The surface that the binder covers on this target, a polyketide cyclase/dehydrase from Hyphomicrobiales, centers on a helix near the C-terminus and extends onto neighboring loops. The binder is a nanobody (VHH) of 116 residues, numbered sequentially along its chain and not by an antibody scheme. All structures and outcomes described here are computed predictions, and none has been tested experimentally.

Target sequence: MTTIVETTRIAERPDALWHEIGRFGAVGEWHPLLDKVESEGEREGCRRTAEAKDGSRQTERLFETDAEQHFYRYGIESTTMPVRDYVAEFKVQDNHDGTSTVVWLAEFQPEADEPKATEAIRDFLRTGLNNLAAVHGK

Starting binder sequence: EVQLVESGGGLVQAGGSLRLFCAASGFTLSGTEVAWLRQAPGKRREWVALILSSDSKYYADSVKDRFTISRDNAKNTVSLQMNSLKPEDTAIYFCARQTDDGEILWGQGTQVTVSS

Predicted complex (target, then binder):
């Protein structure tokens, strides 16, 4: 079991930030490495299909969403990556000073070439959060 | 002291070209993730182009096939070649790089104005 946690601080209130990025289908609107994201909806059990600009694809299912605590949890149903049992949480944390910390957690079982798979997933999370900080930063 | 400095902006007619440069001092850009962003008057800052530590390159749909991001490790710069410029490309352009501690280092920006 490999666990990756990436975080970034953003100078926006948690409720305002969540409004912009907290929808399950919104990841394709802000992540620069994604080409197309289509979602069945925003309710628990809905799927999103993500196609990256490098041609890789995956289908993910929303397990839980909580608009008051500003998180959603999801898992991969199919992927071209050499990993299994991939689950993740995306959360906007309140810093209680008018700013937020976005936390993106992923857990998975790497199969082959573990350092490359782990590095690719870490880079994907980090690049996404870097872009959020750059767009929403001062 | 570490710095990023953008240059190469200016006034150009629609259909023209410009090349922007992002120069680093006090640290090296090789093997780092560098982004170009832009902000037009009265609008939110938007992402334009990205070069990853692997040198993989990505572009926003609005600039795809017109802009090219490049890295020059010998000069410690990242550049943005902008072709077929349109008035809607008018903005202040910024380069940004994530530091090792997870903070983002910004330049002060360079103005690009495209006249119709």
């Amino acid at each position: 079991m490999t666990t990756i946690v990436e975080t970034t601080r953003i100078a926006e209130r948690p409720d305002a930030l969540w409004h912009e990025i907290g929808r399950f289908g919104a990841v394709g609107e802000w992540h620069p490495l994604l080409d197309k994201v289509e979602s069945e909806g925003e309710r628990e059990g809905c799927r999103r299909t993500a196609e990256a600009k490098d041609g890789s694809r995956q289908t993910e299912r929303l397990f839980e969403t909580d608009a008051e605590q500003h998180f959603y949890r999801y898992g991969i149903e199919s992927t071209t990556m050499p990993v299994r049992d991939y689950v993740a949480e995306f959360k906007v944390q309140d810093n209680h000073d008018g700013t937020s910390t976005v936390v993106w957690l992923a857990e998975f079982q790497p199969e082959a070439d573990e350092p490359k798979a782990t590095e690719a997933i870490r880079d994907f999370l980090r690049t996404g959060l870097n872009n959020l900080a750059a767009v929403h930063g001062k | 002291e570490v710095q990023l400095v953008e240059s190469g902006g200016g006034l150009v007619q629609a259909g023209g070209s410009l090349r922007l440069f992002c120069a680093a001092s006090g640290f090296t850009l090789s093997g780092t993730e560098v982004a170009w962003l832009r902000q037009a008057p009265g609008k939110r800052r938007e992402w334009v182009a990205l070069i990853l530590s692997s040198d993989s390159k990505y572009y926003a749909d609005s600039v795809k096939d017109r802009f090219t991001i490049s890295r020059d490790n010998a000069k410690n710069t990242v550049s943005l070649q902008m072709n077929s410029l349109k008035p809607e490309d008018t903005a202040i352009y910024f380069c940004a790089r994530q530091t090792d501690d997870g903070e983002i280092l910004w330049g002060q920006g360079t103005q690009v104005t495209v006249s119709s």

In the starting design, binder residues E33, Q98, I104, W106 and L37 line the target helix from T127 to V135. Binder residues W47, L50 and Y58 cover the target loops at P32, L33 and K53. In the binder's framework, R44 forms a salt bridge with target E20, and R45 hydrogen-bonds to the backbone of target A134 and G137. Each round edits the best design so far and is compared with it.

Round 1 changes G to N at position 102, a CDR3 site where the glycine has no steady contact with the target. The predicted stability of the complex is essentially unchanged, and the edit is not kept. The asparagine only grazes the target strand at T7, T8 and R9, probably too loosely to contribute.

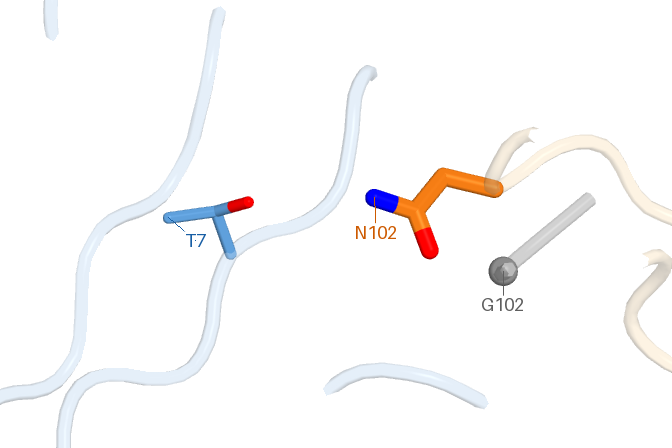
G to N at position 102 near target T7, with the old side chain in gray, the new one in orange and target residues in blue. The close-ups each come from a single predicted structure, whose polar contacts are dashed; only those that persist from model to model count as bonds in the text.

Round 2 changes Y to S at position 58 in CDR2, where the tyrosine rests against target L33 and K53. The result is a predicted loss, so the tyrosine stays. Serine hydrogen-bonds to the backbone of target P32 but gives up the packing. A small polar group apparently cannot replace a ring that covers a leucine and the aliphatic stem of a lysine.

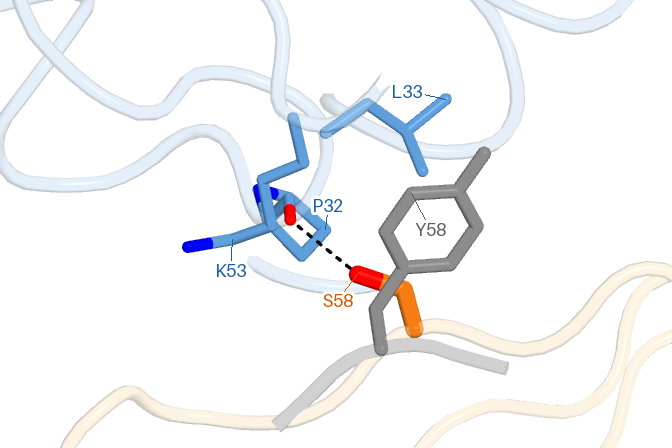
Y to S at position 58, with target P32, L33 and K53.

Round 3 replaces the same tyrosine, which lies on target L33 and K53, by changing Y to M at position 58. This edit is predicted to destabilize the complex greatly and is dropped. The binder has no reliable modelled placement, so new contacts cannot be assigned. Together with the serine result, this suggests that the site depends on tyrosine's flat ring or its hydroxyl, and that hydrophobic character alone is insufficient.

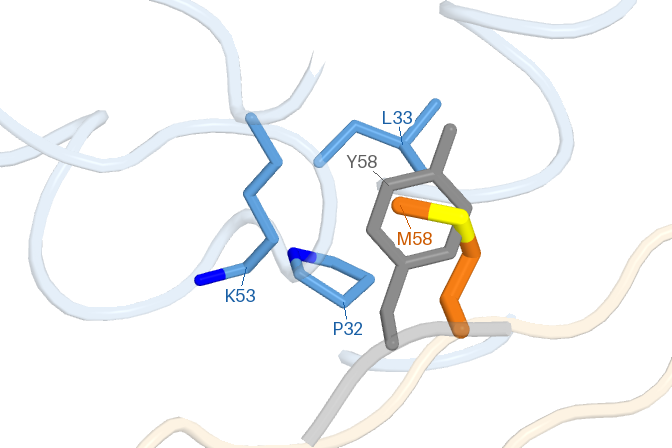
Y to M at position 58, with target P32, L33 and K53.

In round 4 the edit is Q to R at position 98 in CDR3, where the glutamine packs against target N130 and hydrogen-bonds to it. It brings a predicted gain and is carried forward. Arginine preserves both interactions and adds a hydrogen bond to the backbone of target T7. Its length and its several hydrogen-bond donors likely let it bridge the helix and the N-terminal strand.

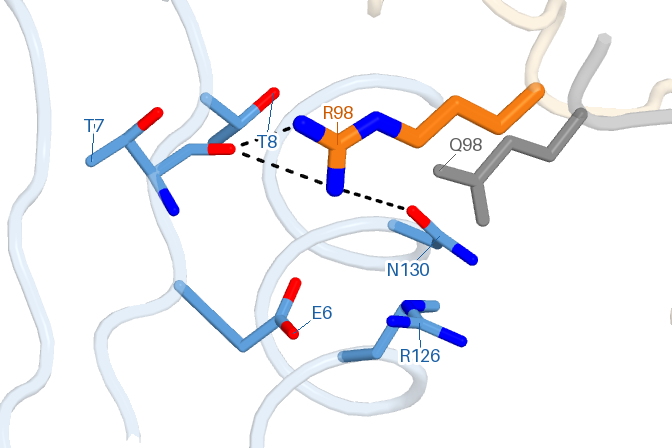
Q to R at position 98, with target E6, T7, T8, R126 and N130.

Round 5 changes E to W at position 103, a CDR3 glutamate with no lasting contact to the target. The edit is predicted to stabilize the complex and joins the best design so far. Tryptophan lies across target R9, I10, A11 and T99, and the benefit plausibly comes from burying this patch under a broad ring. Other contacts shift too. The backbone of binder G102 hydrogen-bonds to target T8, binder R98 pairs with target E6, and binder W47 reaches target K53. Binder L37 and L50 lose their packing on target V135 and P32, respectively.

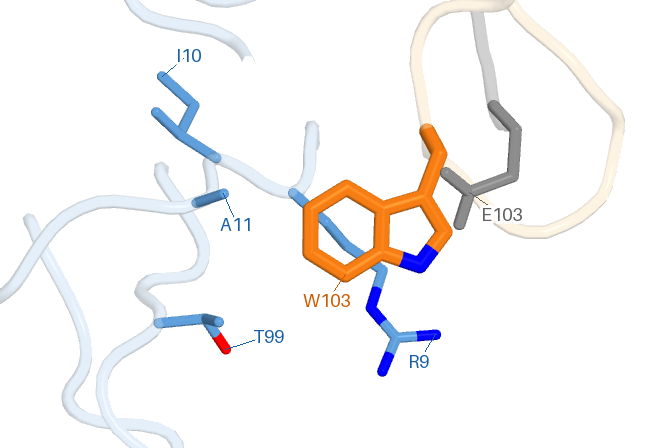
E to W at position 103, with target R9, I10, A11 and T99.

Round 6 changes I to F at position 104 in CDR3, where the isoleucine now sits on target N130, A133 and A134. A large predicted loss follows, and the edit is discarded. Phenylalanine touches the same residues, and binder L50 even regains target P32, so the contacts do not explain the result. One possibility is that the rigid ring is too bulky for a site so close to the helix.

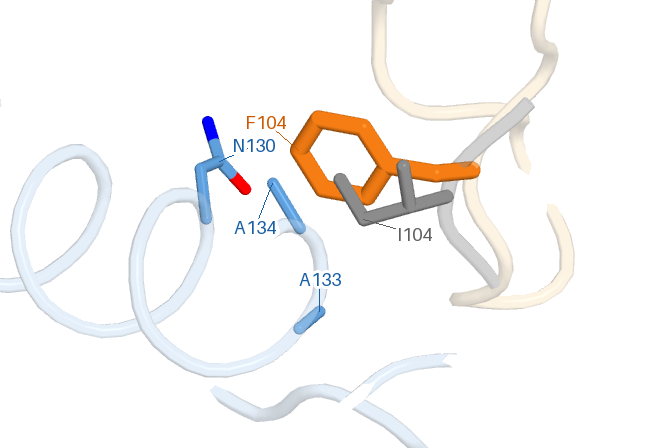
I to F at position 104, with target N130, A133 and A134.

Round 7 changes W to Q at position 103, replacing the ring that covers target R9, I10, A11 and T99. The edit is predicted to destabilize the complex, and tryptophan is retained. Glutamine finds no steady partner, and the backbone of binder G102 loses its hydrogen bonds to target T8 and R9. The tryptophan therefore seems both to cover its own patch and to hold the adjacent backbone against the strand.

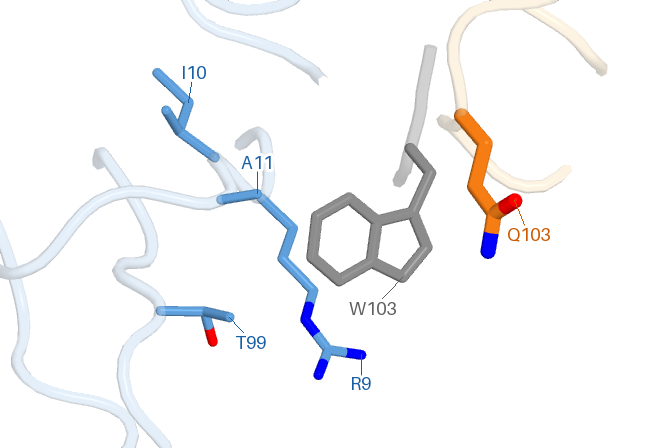
W to Q at position 103, with target R9, I10, A11 and T99.

Round 8 combines L to P at position 52 in CDR2 with D to A at position 101 in CDR3. The leucine lightly touches target T127, and the backbone of the aspartate hydrogen-bonds to target R9. Together the edits give a large predicted loss, and neither is kept. Proline makes no steady contact, alanine only brushes R9, and binder R44 no longer packs against target V135. Proline may distort CDR2, or the alanine may loosen CDR3, but the two effects cannot be separated.

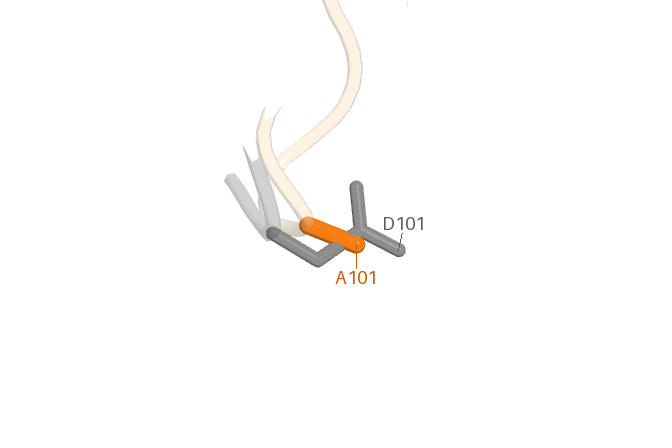
D to A at position 101, with no target residue close enough to be drawn.

In round 9 the edit is E to T at position 33 in CDR1. The glutamate hydrogen-bonds to target T127 and N130 and also packs against T127. The substitution is predicted to destabilize the complex severely and is rejected. Threonine makes no lasting contact, and the salt bridge between binder R98 and target E6 disappears. The shorter side chain probably cannot reach the polar groups on the helix that the carboxylate engages.

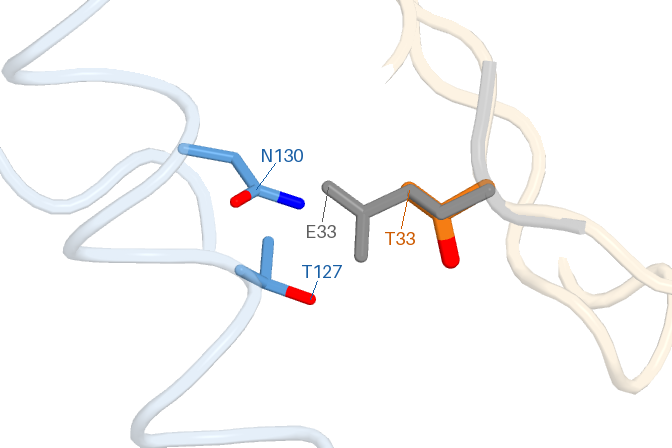
E to T at position 33, with target T127 and N130.

Round 10 pairs L to I at position 50 in CDR2 with G to N at position 102. At this stage the leucine only skims target P32, L33 and T127, while the glycine backbone hydrogen-bonds to target T8 and R9. The pair yields a predicted gain, and both edits are carried forward. Isoleucine packs against P32, and asparagine keeps the backbone bonds while adding a hydrogen bond to target T7. Binder L52 settles onto T127, and binder R98 loses its salt bridge to target E6. The asparagine, which made no difference in round 1, may be more useful now that CDR3 lies against the strand, but this round cannot apportion the credit.

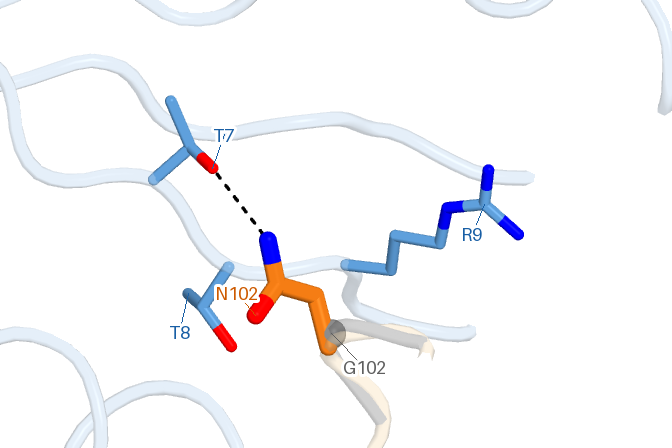
G to N at position 102, with target T7, T8 and R9.

Round 11 changes W to D at position 103, where the tryptophan still spans target R9, I10, A11 and T99. The outcome is a predicted loss, and the best design so far stands. Aspartate forms a salt bridge with R9, but the packing is gone, as is the hydrogen bond from the backbone of binder N102 to target T8. An exposed charge pair competes with water and is likely worth less here than the surface that the ring buries.

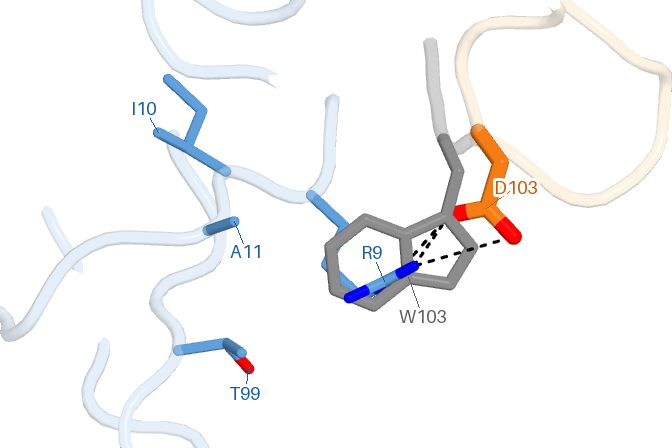
W to D at position 103, with target R9, I10, A11 and T99.

Round 12 changes I to V at position 104, where the isoleucine contacts target N130, A133 and A134. The prediction shows no appreciable gain or loss, and isoleucine remains. Valine keeps the packing on the alanines and gives up N130. Taken with round 6, this suggests that the site suits a compact branched side chain and tolerates shrinking better than enlargement.

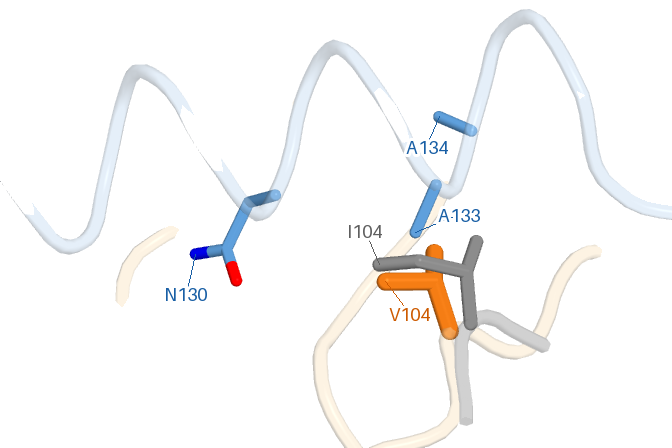
I to V at position 104, with target N130, A133 and A134.

Round 13 makes two edits, Y to N at position 58 and N to R at position 102. The tyrosine packs against target L33 and K53, and the asparagine at 102 hydrogen-bonds to target T7, T8 and R9. The combination is predicted to destabilize the complex greatly and is set aside. No dependable binding arrangement emerges from which to read contacts. Removing the tyrosine could be enough, given rounds 2 and 3, so the effect of arginine at 102 remains unknown.

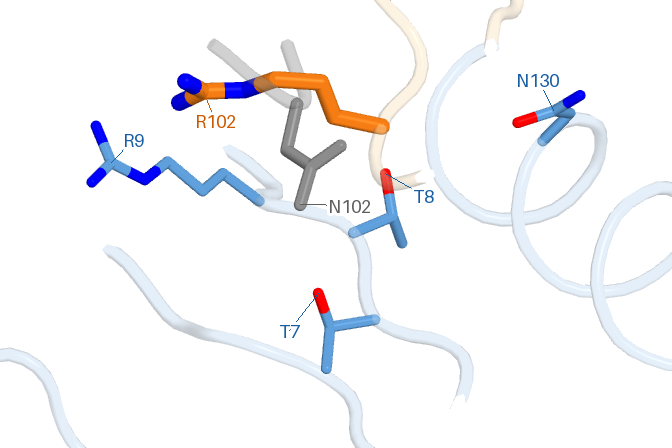
N to R at position 102, with the variant laid onto the earlier design's pose beside target T7, T8, R9 and N130.

Round 14 combines I to L at position 50 with W to D at position 103. The isoleucine contacts target P32, and the tryptophan covers target R9, I10, A11 and T99. The predicted loss is large, and both edits are dropped. Leucine still packs against P32, and aspartate again pairs with R9. Binder L37 regains target V135, but binder L52 loses target T127, and binder R98 and N102 lose packing and a backbone hydrogen bond, respectively, with target T8. Because the aspartate alone costs less in round 11, isoleucine appears preferable to leucine at position 50, at least in this background.

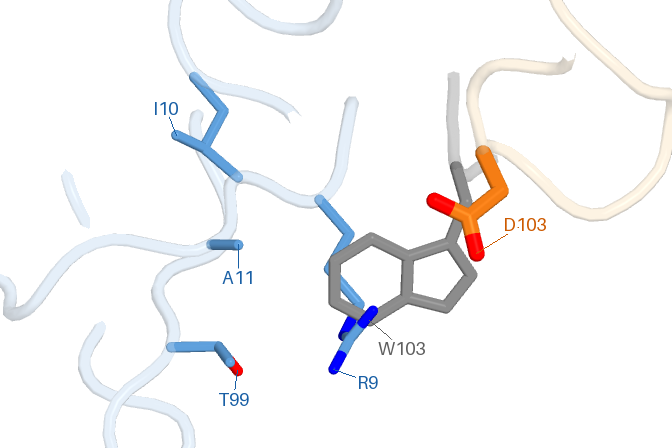
W to D at position 103, with target R9, I10, A11 and T99.

Round 15 changes R to Y at position 98. The arginine hydrogen-bonds to target N130 and the T7 backbone and packs against T8 and N130, although it lies near the like charge of target R126. This edit produces a large predicted loss and is not adopted. Tyrosine packs only on the helix, at N130 and A134. Binder N102 loses its backbone bonds to target T8 and R9, and binder W103 slips off R9, which suggests that the arginine helps secure CDR3 to the strand.

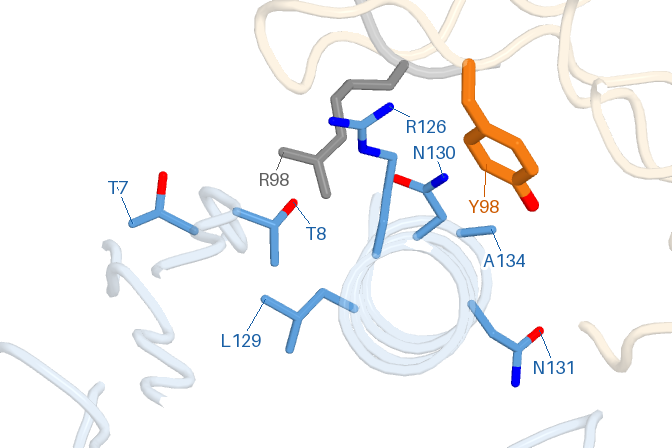
R to Y at position 98, with target T7, T8, R126, L129, N130, N131 and A134.

Round 16 changes R to F at position 98, again replacing the link between target N130 and the strand at T7 and T8. The complex is predicted to be destabilized, though less than with tyrosine, and arginine stays. Phenylalanine likewise rests on target N130 and A134, and binder N102 and W103 lose the same strand contacts. Both rings avoid the like-charge pairing with target R126, so arginine's reach and hydrogen bonds seem to outweigh any repulsion. The contacts do not explain why tyrosine fares worse.

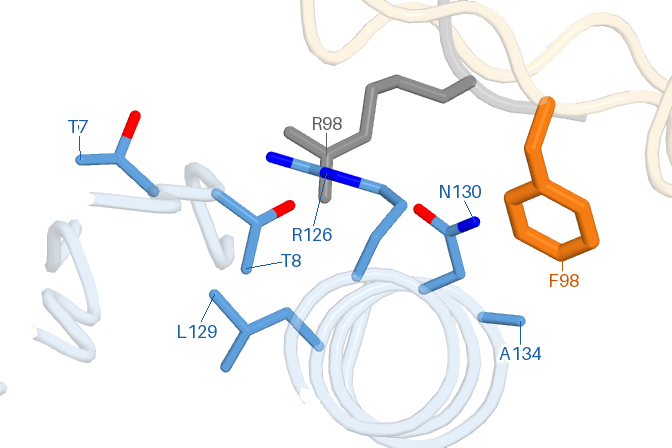
R to F at position 98, with target T7, T8, R126, L129, N130 and A134.

Round 17 changes L to I at position 52, where the leucine packs against target T127. Predicted stability stays about level, and the edit is not carried forward. Isoleucine contacts target D123 instead, apparently trading one peripheral contact for another of similar value.

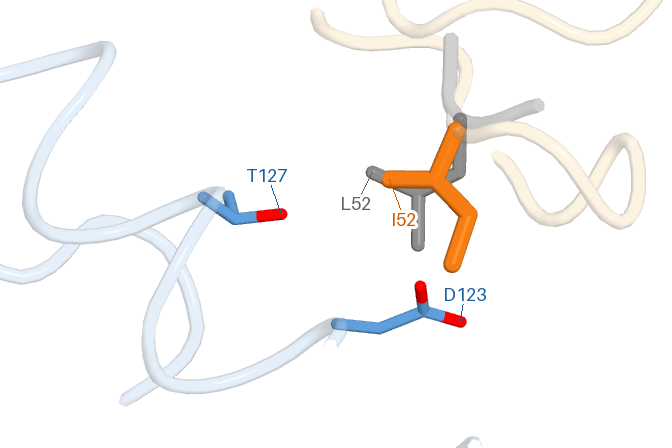
L to I at position 52, with target D123 and T127.

The best design overall is the one from round 10. It carries L to I at position 50, Q to R at position 98, G to N at position 102 and E to W at position 103. It shows a large predicted gain over the starting design, and its interface is modelled with confidence.

Final binder sequence: EVQLVESGGGLVQAGGSLRLFCAASGFTLSGTEVAWLRQAPGKRREWVAIILSSDSKYYADSVKDRFTISRDNAKNTVSLQMNSLKPEDTAIYFCARRTDDNWILWGQGTQVTVSS

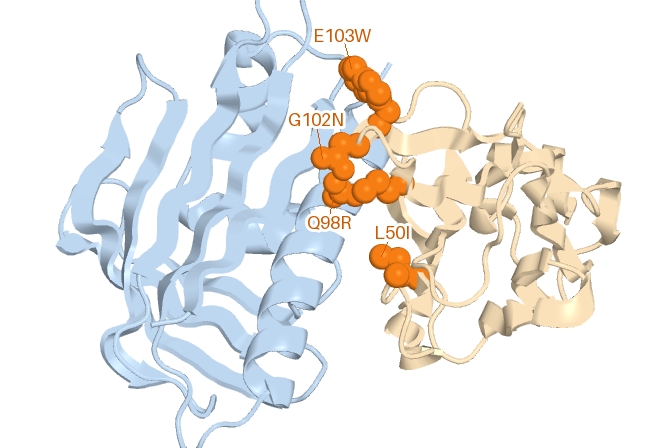
The whole final complex, with the target in pale blue, the binder in pale orange and the side chains that differ from the start as orange spheres.

The predictions favor a binder that holds the target's C-terminal helix, its N-terminal strand and the loops around P32 and K53 together. On the helix, they favor a long hydrogen-bond acceptor, glutamate, at binder position 33 for target T127 and N130, and isoleucine or valine at binder position 104 over target A133 and A134. Arginine at binder position 98 links the helix to the strand. Tryptophan at binder position 103 covers the patch around target R9 and I10, while the backbone at binder position 102 pairs with the strand, with asparagine adding a bond of uncertain individual value. On the loops, the preferred binder residues are tyrosine at position 58 and probably isoleucine at position 50. Binder position 52 accepts leucine or isoleucine, and the framework contacts of binder R44, R45, W47 and W106 persist but are untested by edits.

The predictions disfavor threonine at binder position 33, serine or methionine at 58, aromatic rings at 98, phenylalanine at 104, and smaller polar or acidic residues at 103. At positions 58 and 103 in particular, a new hydrogen bond or salt bridge is not predicted to make up for the loss of a well-packed aromatic ring.